Edits to an antibody Fv against a DUF4280 domain-containing protein

The starting design is an antibody Fv that rests both its heavy chain (HC) and its light chain (LC) on a surface of strands and loops in a DUF4280 domain-containing protein. All structures and binding effects described here are computed, not measured.

Target sequence: MPGLILHFGASVMCAHPPGLVTLPAPVQQKVLVGMQPVATALDTWLVSGCALTSSGGPFCATVQWQMFSTKVLAGGQPVVLQPSPPPGTGVGTGVSAPGPPMVQMMQIKVRGV

Starting design: VH: DVQLQESGPSLVKPSQTLSLTCSVTGDSITRSLWSWIRKFPGNRLEYMGYVSPDGKTLYNPSLKSRISITRDTSKNQYYLDLNSVTTEDTATYYCANLDQGYWGQGTLVTVSA VL: DIVLTQSPATLSVTPGNSVSLSCRASQSVGTLLHWYQQKSHESPRLLIKAAKFRFSGIPSRFSGSGSGTDFTLSINSVETEDFGMYFCQQQQYLPYTFGGGTKLEIK

Computed backbone of the complex, before any changes:
């Protein structure tokens, strides 16, 4: 199934607003889409500001994406795809009630399979 | 290029506070989750806790009243304090960035009268 | 806490043969199960991230599979440098937990 290639700098919110999901250190920086490094299976996406932090219990620490290209690699790893239309196919980690993060803004021209 | 190095005393007396430093080079500690893990005699690994990019901490509930993880971003260091130690806290202590696979060399701390 | 049970505890193998190591979780961890190697006097080394993705610099003879509660690390044609301890670690629920390890040793 084709999907949009996810990248560094995409605007992503965790399942518990206002939690912000970012990719601060892309594993590979040579393959780009829209001048931004393409995200791959080895990338770690971090969450800050997850609303569950106010509960005193576990809160989202990272996001694990679940949709990857079967054909397109970057740095030897499958690239992360986002379905179009939403919702995305990720899960917040480190939390007892995980849910999908929401991609709010990303490039919309380049797809992979 | 990322390196982590634990430092601190190798011998601590019961009831004292075990204090360790992790010095990080090659990356900023504000860009990832930074963890402490310990390995007991007999090869059992225990996750102790982390400090996040925004300075928030999360601790293993088994250690909750005794553990403190802090950081000094100007020195690019983060720290472990474990209070009220007993001989059961004898272990090799590692600092780590689990998501990117970086570990320090480990430092053995023996708790003995 | 999620308990990860690794089996066998010790695995003796002649170099050149293939092996599989098991990790079973007490409840589903999705795909958030990682595999580490630790040789004597060394730090743990990440081999497989998220059940199946081989980490940078890891030889292709290592592969991972599984999801939910049952996970397998496979080493195709074991080499002498592969002997040591292997641990699984789950990252879905805090606190993160490690398995008890499998010792891979020369037969």
């Amino acid at each position: 199934m084709p999907g949009l290639i996810l990248h560094f700098g995409a605007s992503v919110m965790c399942a518990h607003p206002p939690g912000l999901v970012t990719l601060p250190a892309p594993v590979q920086q040579k393959v780009l889409v829209g001048m931004q490094p393409v995200a791959t299976a080895l990338d770690t996406w971090l969450v800050s500001g997850c609303a569950l932090t106010s509960s005193g219990g576990p809160f989202c620490a990272t996001v694990q994406w679940q949709m990857f290209s079967t054909k397109v690699l970057a740095g030897g790893q499958p690239v992360v795809l986002q379905p179009s239309p939403p919702p995305g196919t990720g899960v917040g980690t480190g939390v007892s009630a995980p849910g999908p993060p929401m991609v709010q803004m990303m490039q919309i021209k380049v797809r992979g399979v | 290029d990322v390196q982590l190095q634990e430092s601190g005393p190798s011998l601590v007396k019961p009831s004292q506070t075990l204090s360790l430093t992790c010095s990080v080079t090659g990356d900023s500690i504000t860009r990832s989750l930074w963890s402490w893990i310990r390995k007991f005699p007999g090869n059992r690994l225990e996750y102790m806790g982390y400090v996040s990019p925004d300075g928030k901490t999360l601790y293993n509930p088994s250690l909750k009243s005794r553990i403190s993880i802090t950081r000094d971003t100007s020195k690019n260091q983060y720290y472990l304090d474990l209070n009220s130690v007993t001989t059961e806290d004898t272990a090799t202590y590692y600092c780590a960035n689990l998501d990117q696979g970086y570990w320090g060399q480990g430092t053995l701390v023996t708790v003995s009268a | 806490d999620i308990v990860l049970t690794q089996s066998p505890a010790t695995l003796s193998v002649t170099p050149g043969n293939s092996v599989s190591l098991s990790c079973r979780a007490s409840q589903s961890v999705g795909t958030l199960l990682h595999w580490y190697q630790q040789k004597s006097h060394e730090s743990p080394r990440l081999l497989i991230k998220a059940a199946k993705f081989r980490f940078s610099g890891i030889p292709s003879r290592f592969s991972g599979s599984g999801s939910g509660t049952d996970f397998t690390l496979s080493i195709n044609s074991v080499e002498t440098e592969d002997f040591g301890m292997y641990f699984c670690q789950q990252q879905q629920y805090l606190p993160y937990t490690f398995g008890g390890g499998t010792k891979l040793e020369i037969k």

Numbering runs sequentially along each chain, without an antibody scheme. Binder residues are marked HC or LC.

HC Tyr50 and HC Leu58 lie against target Phe59, HC Leu33 and HC Pro53 meet target Leu46, and HC Arg31 hydrogen-bonds to the backbone of target Pro24. Target Thr44 is shared between HC Asp99 and LC Lys49. In CDR-L2, LC Phe53 sits on a nonpolar patch, while CDR-L3 runs along the target from Gly92 to Ser96. Each candidate is made from, and compared with, the best design so far, which we call the reference.

We begin with LC Gln91Lys + Gln92Lys in CDR-L3, and predicted affinity is maintained relative to the reference. LC position 91 only grazes the target with either side chain. LC Gln92 hydrogen-bonds to the backbone of target Gly92 and makes a main-chain bond with target Gly94. Lysine gives up the former and keeps the latter, which needs no particular side chain and may be enough to hold the loop. Neither edit is kept.

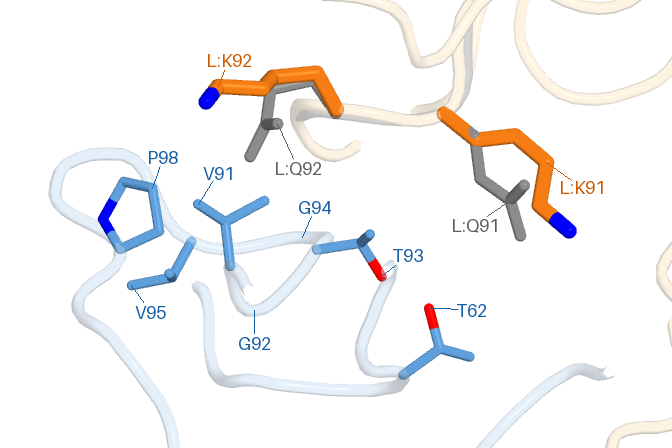
LC Gln91Lys + Gln92Lys, with old side chains in gray, new ones in orange, and target residues including Gly92, Thr93 and Gly94 in blue. Each close-up shows one of several predicted models, with close polar atoms joined by dashes; the description keeps to bonds found in a majority of the models.

For binding to the target, LC Arg54Leu in CDR-L2 is predicted to be neutral. This residue hydrogen-bonds to target Gln77 through its own backbone, and leucine does the same, so the arginine's charge appears dispensable. The reference stays as it is.

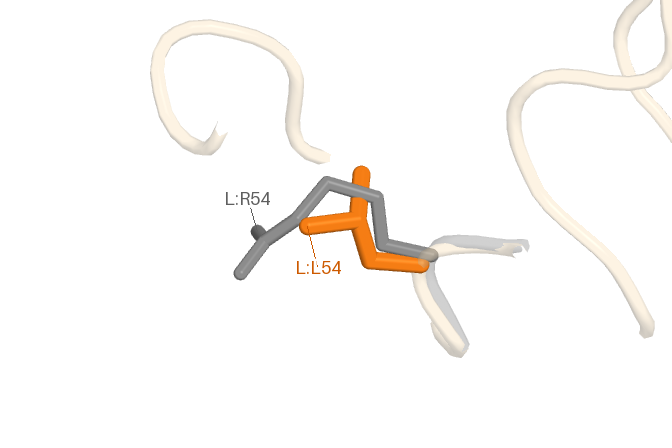
LC Arg54Leu, with no target residue near enough to be drawn.

The LC Arg54Trp variant binds the target worse in the model and is set aside. The backbone bond to target Gln77 survives here too, so the contacts do not explain the loss. Since leucine is tolerated, the bulk of the indole is a likelier cause than the missing charge.

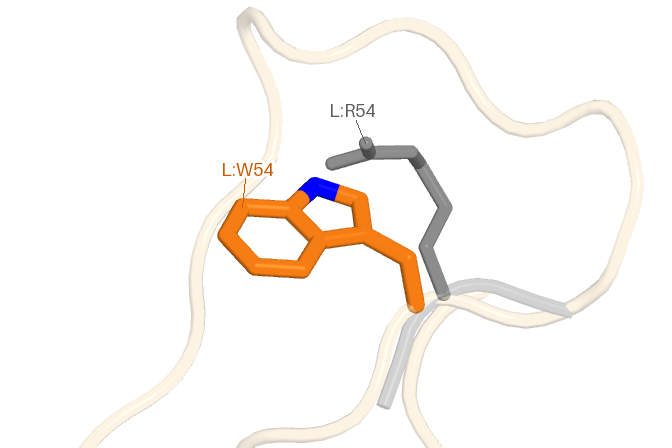
LC Arg54Trp, with no target residue within drawing range.

HC Asp54Trp + LC Ser56Asp seems to diminish predicted affinity greatly. In the reference, HC Asp54 in CDR-H2 brushes target Ser48 and Gly49, and LC Ser56 in CDR-L2 brushes target Val27 and Leu42. The variant cannot be placed reliably on the target, so there are no new contacts to read. A large ring may crowd one site, or a carboxylate may sit poorly beside nonpolar residues at the other, but we cannot separate the two. Both edits are dropped.

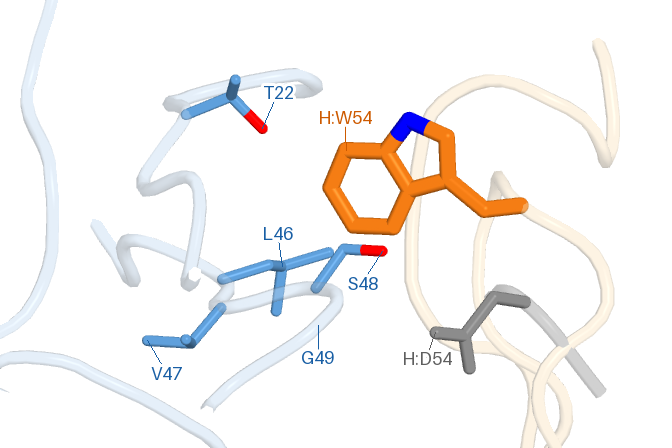
HC Asp54Trp, shown with target Thr22, Leu46, Val47, Ser48 and Gly49.

Following LC Phe53Tyr in CDR-L2, computed affinity decreases. Both rings lie against target Ala41, Phe68 and Pro78, and the only chemical difference is a hydroxyl. In such nonpolar surroundings, that group probably sheds water without finding a partner in return. Phenylalanine stays.

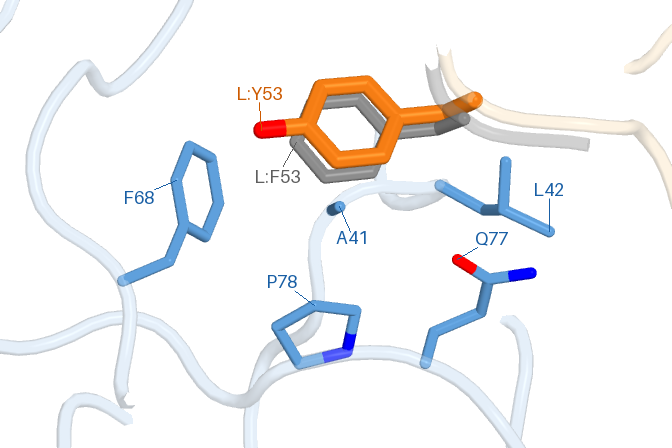
LC Phe53Tyr among target Ala41, Leu42, Phe68, Gln77 and Pro78.

HC Leu58Ala in CDR-H2 is beneficial for predicted binding. Leucine leans on target Phe59, whereas alanine makes no consistent contact in this candidate. Elsewhere, LC Tyr96 comes to rest on target Gly94. Trimming the side chain may let the Fv seat itself better, a reminder that a residue can touch the target without helping. This candidate becomes the reference.

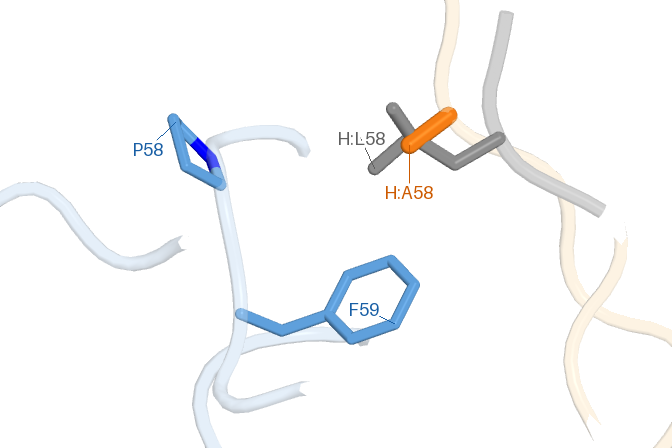
HC Leu58Ala beside target Pro58 and Phe59.

The HC Ser32Glu variant, edited in CDR-H1, is predicted to bind far worse. Either residue only skims target Leu46, but neighbouring HC Arg31 loses its hydrogen bond to the backbone of target Pro24. A longer, charged side chain may disturb the loop or draw the arginine away from its partner. The edit is discarded.

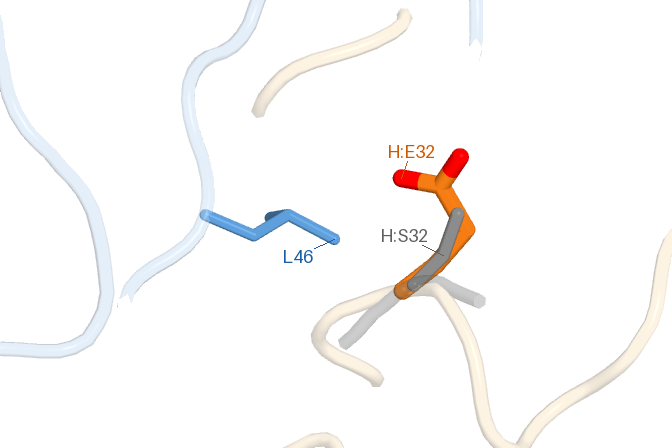
HC Ser32Glu near target Leu46.

LC Lys49Ser, a framework edit, seems to diminish modelled affinity sharply. The lysine lies along target Leu42 and hydrogen-bonds both to that residue's backbone and to target Thr44. With serine, the model finds no trustworthy binding arrangement. Serine is presumably too short to replace either the aliphatic stem or the amino group at its tip, and the reference keeps its lysine.

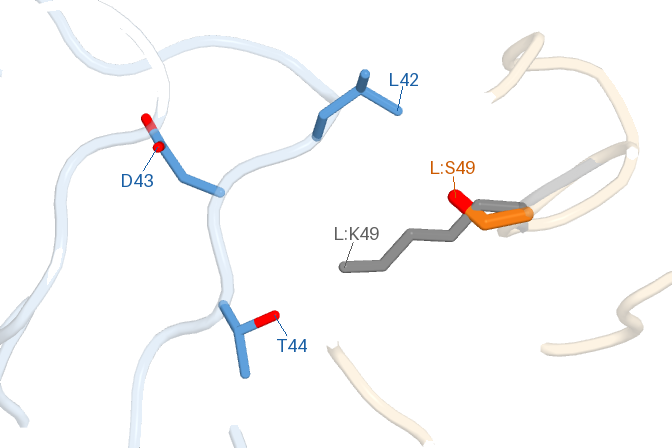
LC Lys49Ser, with the variant laid onto the earlier design's pose beside target Leu42, Asp43 and Thr44.

With HC Ser32Ala, predicted affinity is maintained. Alanine makes the same glancing contact with target Leu46 as serine. The hydroxyl therefore seems unimportant, which suggests that glutamate's penalty comes from its size or charge. The reference is unchanged.

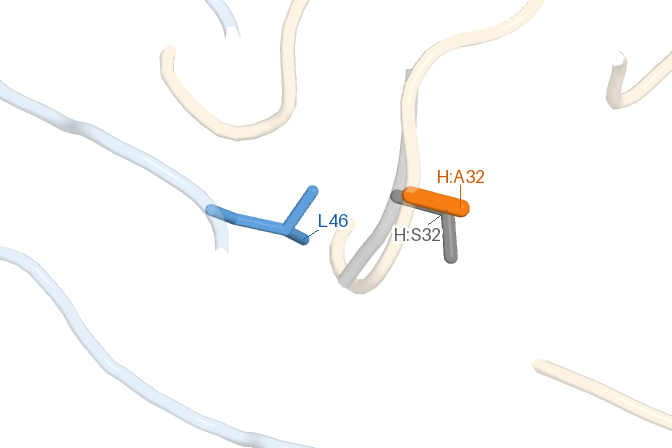
HC Ser32Ala near target Leu46.

For computed binding, LC Phe53Trp is strongly detrimental. The indole still meets target Ala41, Phe68 and Pro78, and HC Pro53 even firms up against target Leu46, so the contacts alone do not account for the drop. Taken with the tyrosine result, it suggests a site suited to a plain phenyl ring, with little tolerance for added bulk or polarity. The edit is not kept.

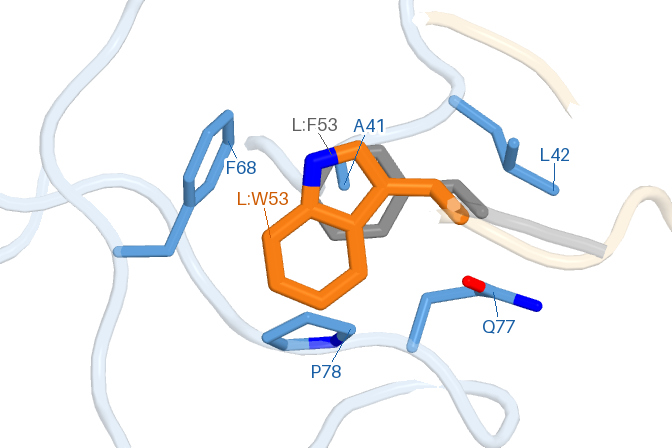
LC Phe53Trp among target Ala41, Leu42, Phe68, Gln77 and Pro78.

The HC Pro53Ile variant is predicted to bind the target better. In the current reference this CDR-H2 proline only just reaches target Leu46, while isoleucine settles against both Leu46 and Ser48 on the same target strand. HC Leu33 loses its own packing against target Leu46, but the branched side chain apparently covers the strand well enough to outweigh that. The edit joins HC Leu58Ala in the new reference.

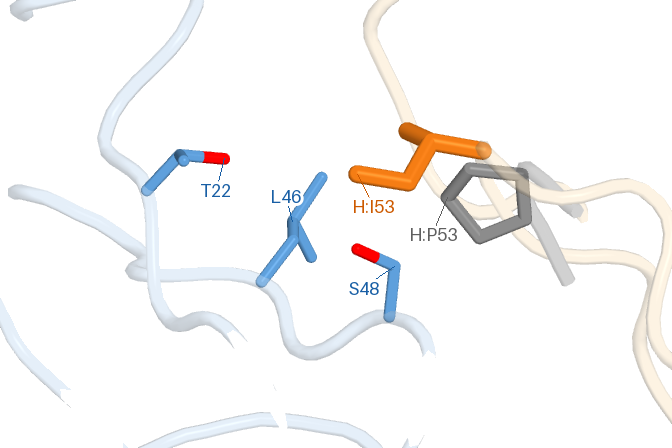
HC Pro53Ile with target Thr22, Leu46 and Ser48.

HC Thr57Val + Ala58Leu in CDR-H2 seems to diminish predicted affinity. HC position 57 stays at the fringe of target Phe59, while the restored leucine presses on target Pro58 and Phe59. The effects extend to CDR-L3, where LC Leu94 gains contact with target Pro58 and Gly94, LC Gln92 loses its bond to target Gly92, and LC Tyr93 comes off target Pro98. This fits the idea that bulk at HC position 58 shifts how the Fv sits, although the valine may share the blame. Neither edit goes forward.

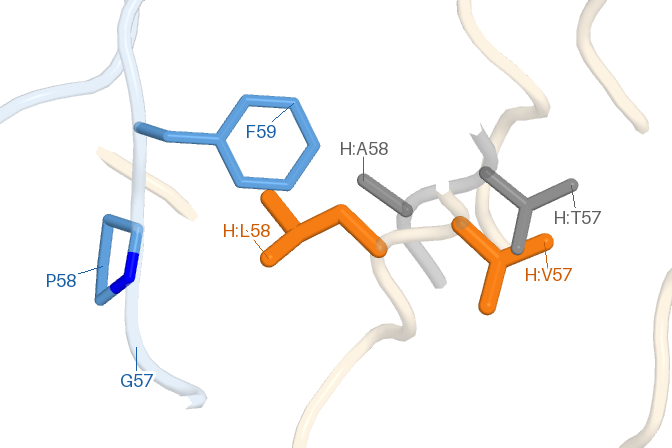
HC Thr57Val + Ala58Leu beside target Gly57, Pro58 and Phe59.

After HC Asp99His in CDR-H3, modelled affinity decreases. Both residues rest on target Thr44, so the contacts offer no clear reason. The small carboxylate may simply suit a spot close to the positive LC Lys49 better than an imidazole does. Aspartate is retained.

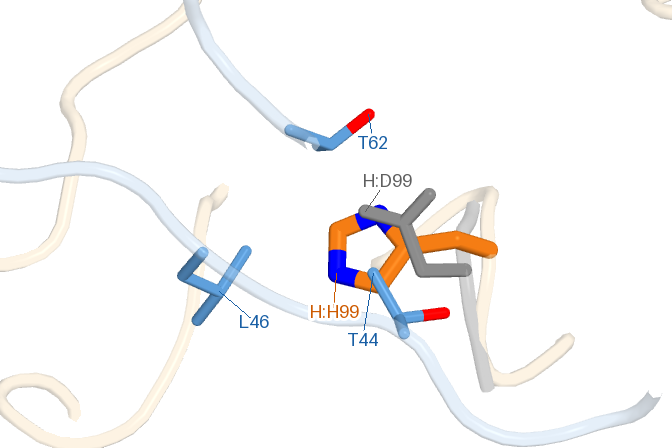
HC Asp99His with target Thr44, Leu46 and Thr62.

LC Gly30Tyr + Leu32Thr in CDR-L1 is predicted to be beneficial for binding. Glycine has no stable contact, whereas tyrosine reaches target Val91 and Pro98, good nonpolar partners for an aromatic ring. At LC position 32, leucine's packing against target Gln64 and Thr93 dwindles to a light touch with threonine, and LC Gln92 now lies against target Thr93. The new ring is a tempting explanation, but the room freed by threonine could matter too, and neither is tested alone. Both enter the reference.

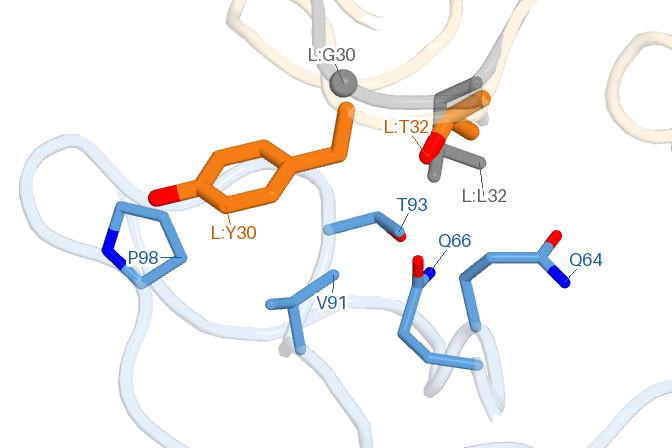
LC Gly30Tyr + Leu32Thr with target Gln64, Gln66, Val91, Thr93 and Pro98.

The LC Leu94Ser + Tyr96Arg variant, edited in CDR-L3, is expected to bind about as well as the reference. LC position 94 is only marginally in contact with target Gly94 before and after. Arginine trades the tyrosine's packing against that glycine for a faint contact with target Thr62, and the backbone of HC Asp99 gains a hydrogen bond to target Thr44. The gains and losses may cancel, and the reference stands.

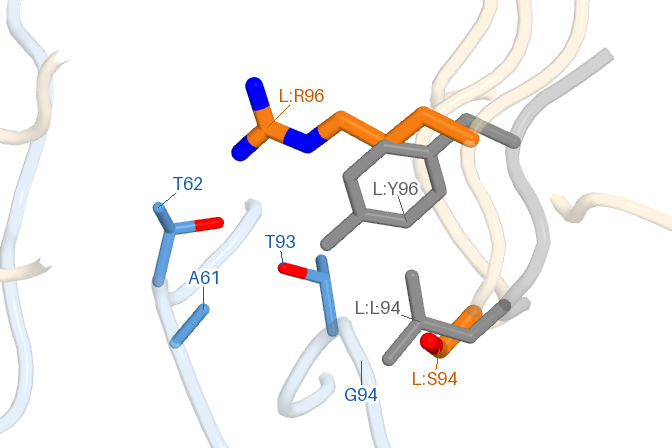
LC Leu94Ser + Tyr96Arg with target Ala61, Thr62, Thr93 and Gly94.

LC Gln92Ile seems to diminish computed affinity. Isoleucine keeps the main-chain bond to target Gly94 and the contact with target Thr93, and it adds packing against target Val91 and Pro98. However, the hydrogen bond to target Gly92 disappears, as does one between LC Thr31 and target Gln66. The earlier lysine pair also loses the Gly92 bond at no evident cost, so that loss is unlikely to be the whole story. A branched, nonpolar residue may instead unsettle the edited CDR-L1, whose tyrosine uses the same patch. Glutamine stays.

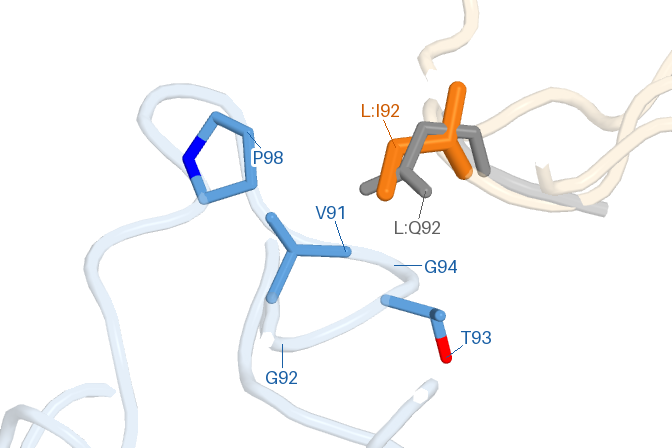
LC Gln92Ile with target Val91, Gly92, Thr93, Gly94 and Pro98.

The best design overall carries HC Leu58Ala, HC Pro53Ile and LC Gly30Tyr + Leu32Thr. It is predicted to bind far better than the starting design, and its interface is modelled with confidence.

Final design: VH: DVQLQESGPSLVKPSQTLSLTCSVTGDSITRSLWSWIRKFPGNRLEYMGYVSIDGKTAYNPSLKSRISITRDTSKNQYYLDLNSVTTEDTATYYCANLDQGYWGQGTLVTVSA VL: DIVLTQSPATLSVTPGNSVSLSCRASQSVYTTLHWYQQKSHESPRLLIKAAKFRFSGIPSRFSGSGSGTDFTLSINSVETEDFGMYFCQQQQYLPYTFGGGTKLEIK

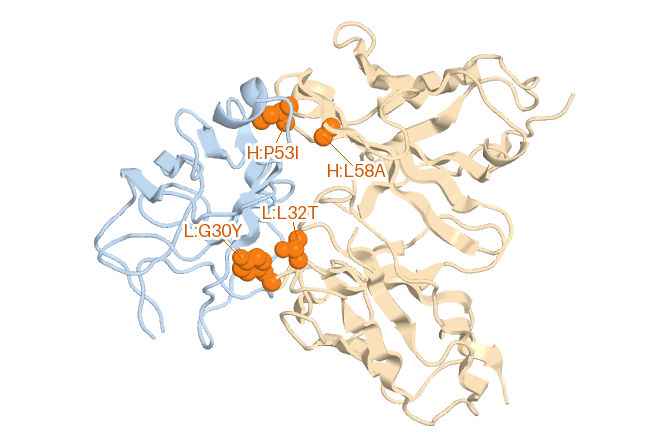
The whole final complex, with the target in pale blue, the binder in pale orange and the side chains that differ from the start as orange spheres.

Against this target, the predictions favor keeping two light-chain residues exactly as they are. LC Lys49 supplies a long hydrogen-bond donor for target Leu42 and Thr44, and LC Phe53 an unsubstituted ring for target Ala41, Phe68 and Pro78. They also favor aspartate over histidine at HC position 99, and glutamine over isoleucine at LC position 92, where the binder pairs with the target's backbone.

The predicted gains come from redistributing bulk. CDR-H2 does best with a branched hydrophobe at HC position 53, over target Leu46 and Ser48, and a small residue at HC position 58. In the final model that alanine does reach target Phe59, alongside HC Tyr50 and HC Lys56. In CDR-L1, the favored combination is an aromatic at LC position 30, facing target Val91 and Pro98, with the smaller threonine at LC position 32.

The models argue against shortening LC Lys49, enlarging LC Phe53, or putting glutamate at HC position 32, where a small residue preserves the neighbouring arginine's bond to target Pro24. They also disfavor tryptophan at LC position 54 and the pair HC Asp54Trp + LC Ser56Asp, so even side chains that scarcely meet this target cannot be assumed to accept extra bulk or charge.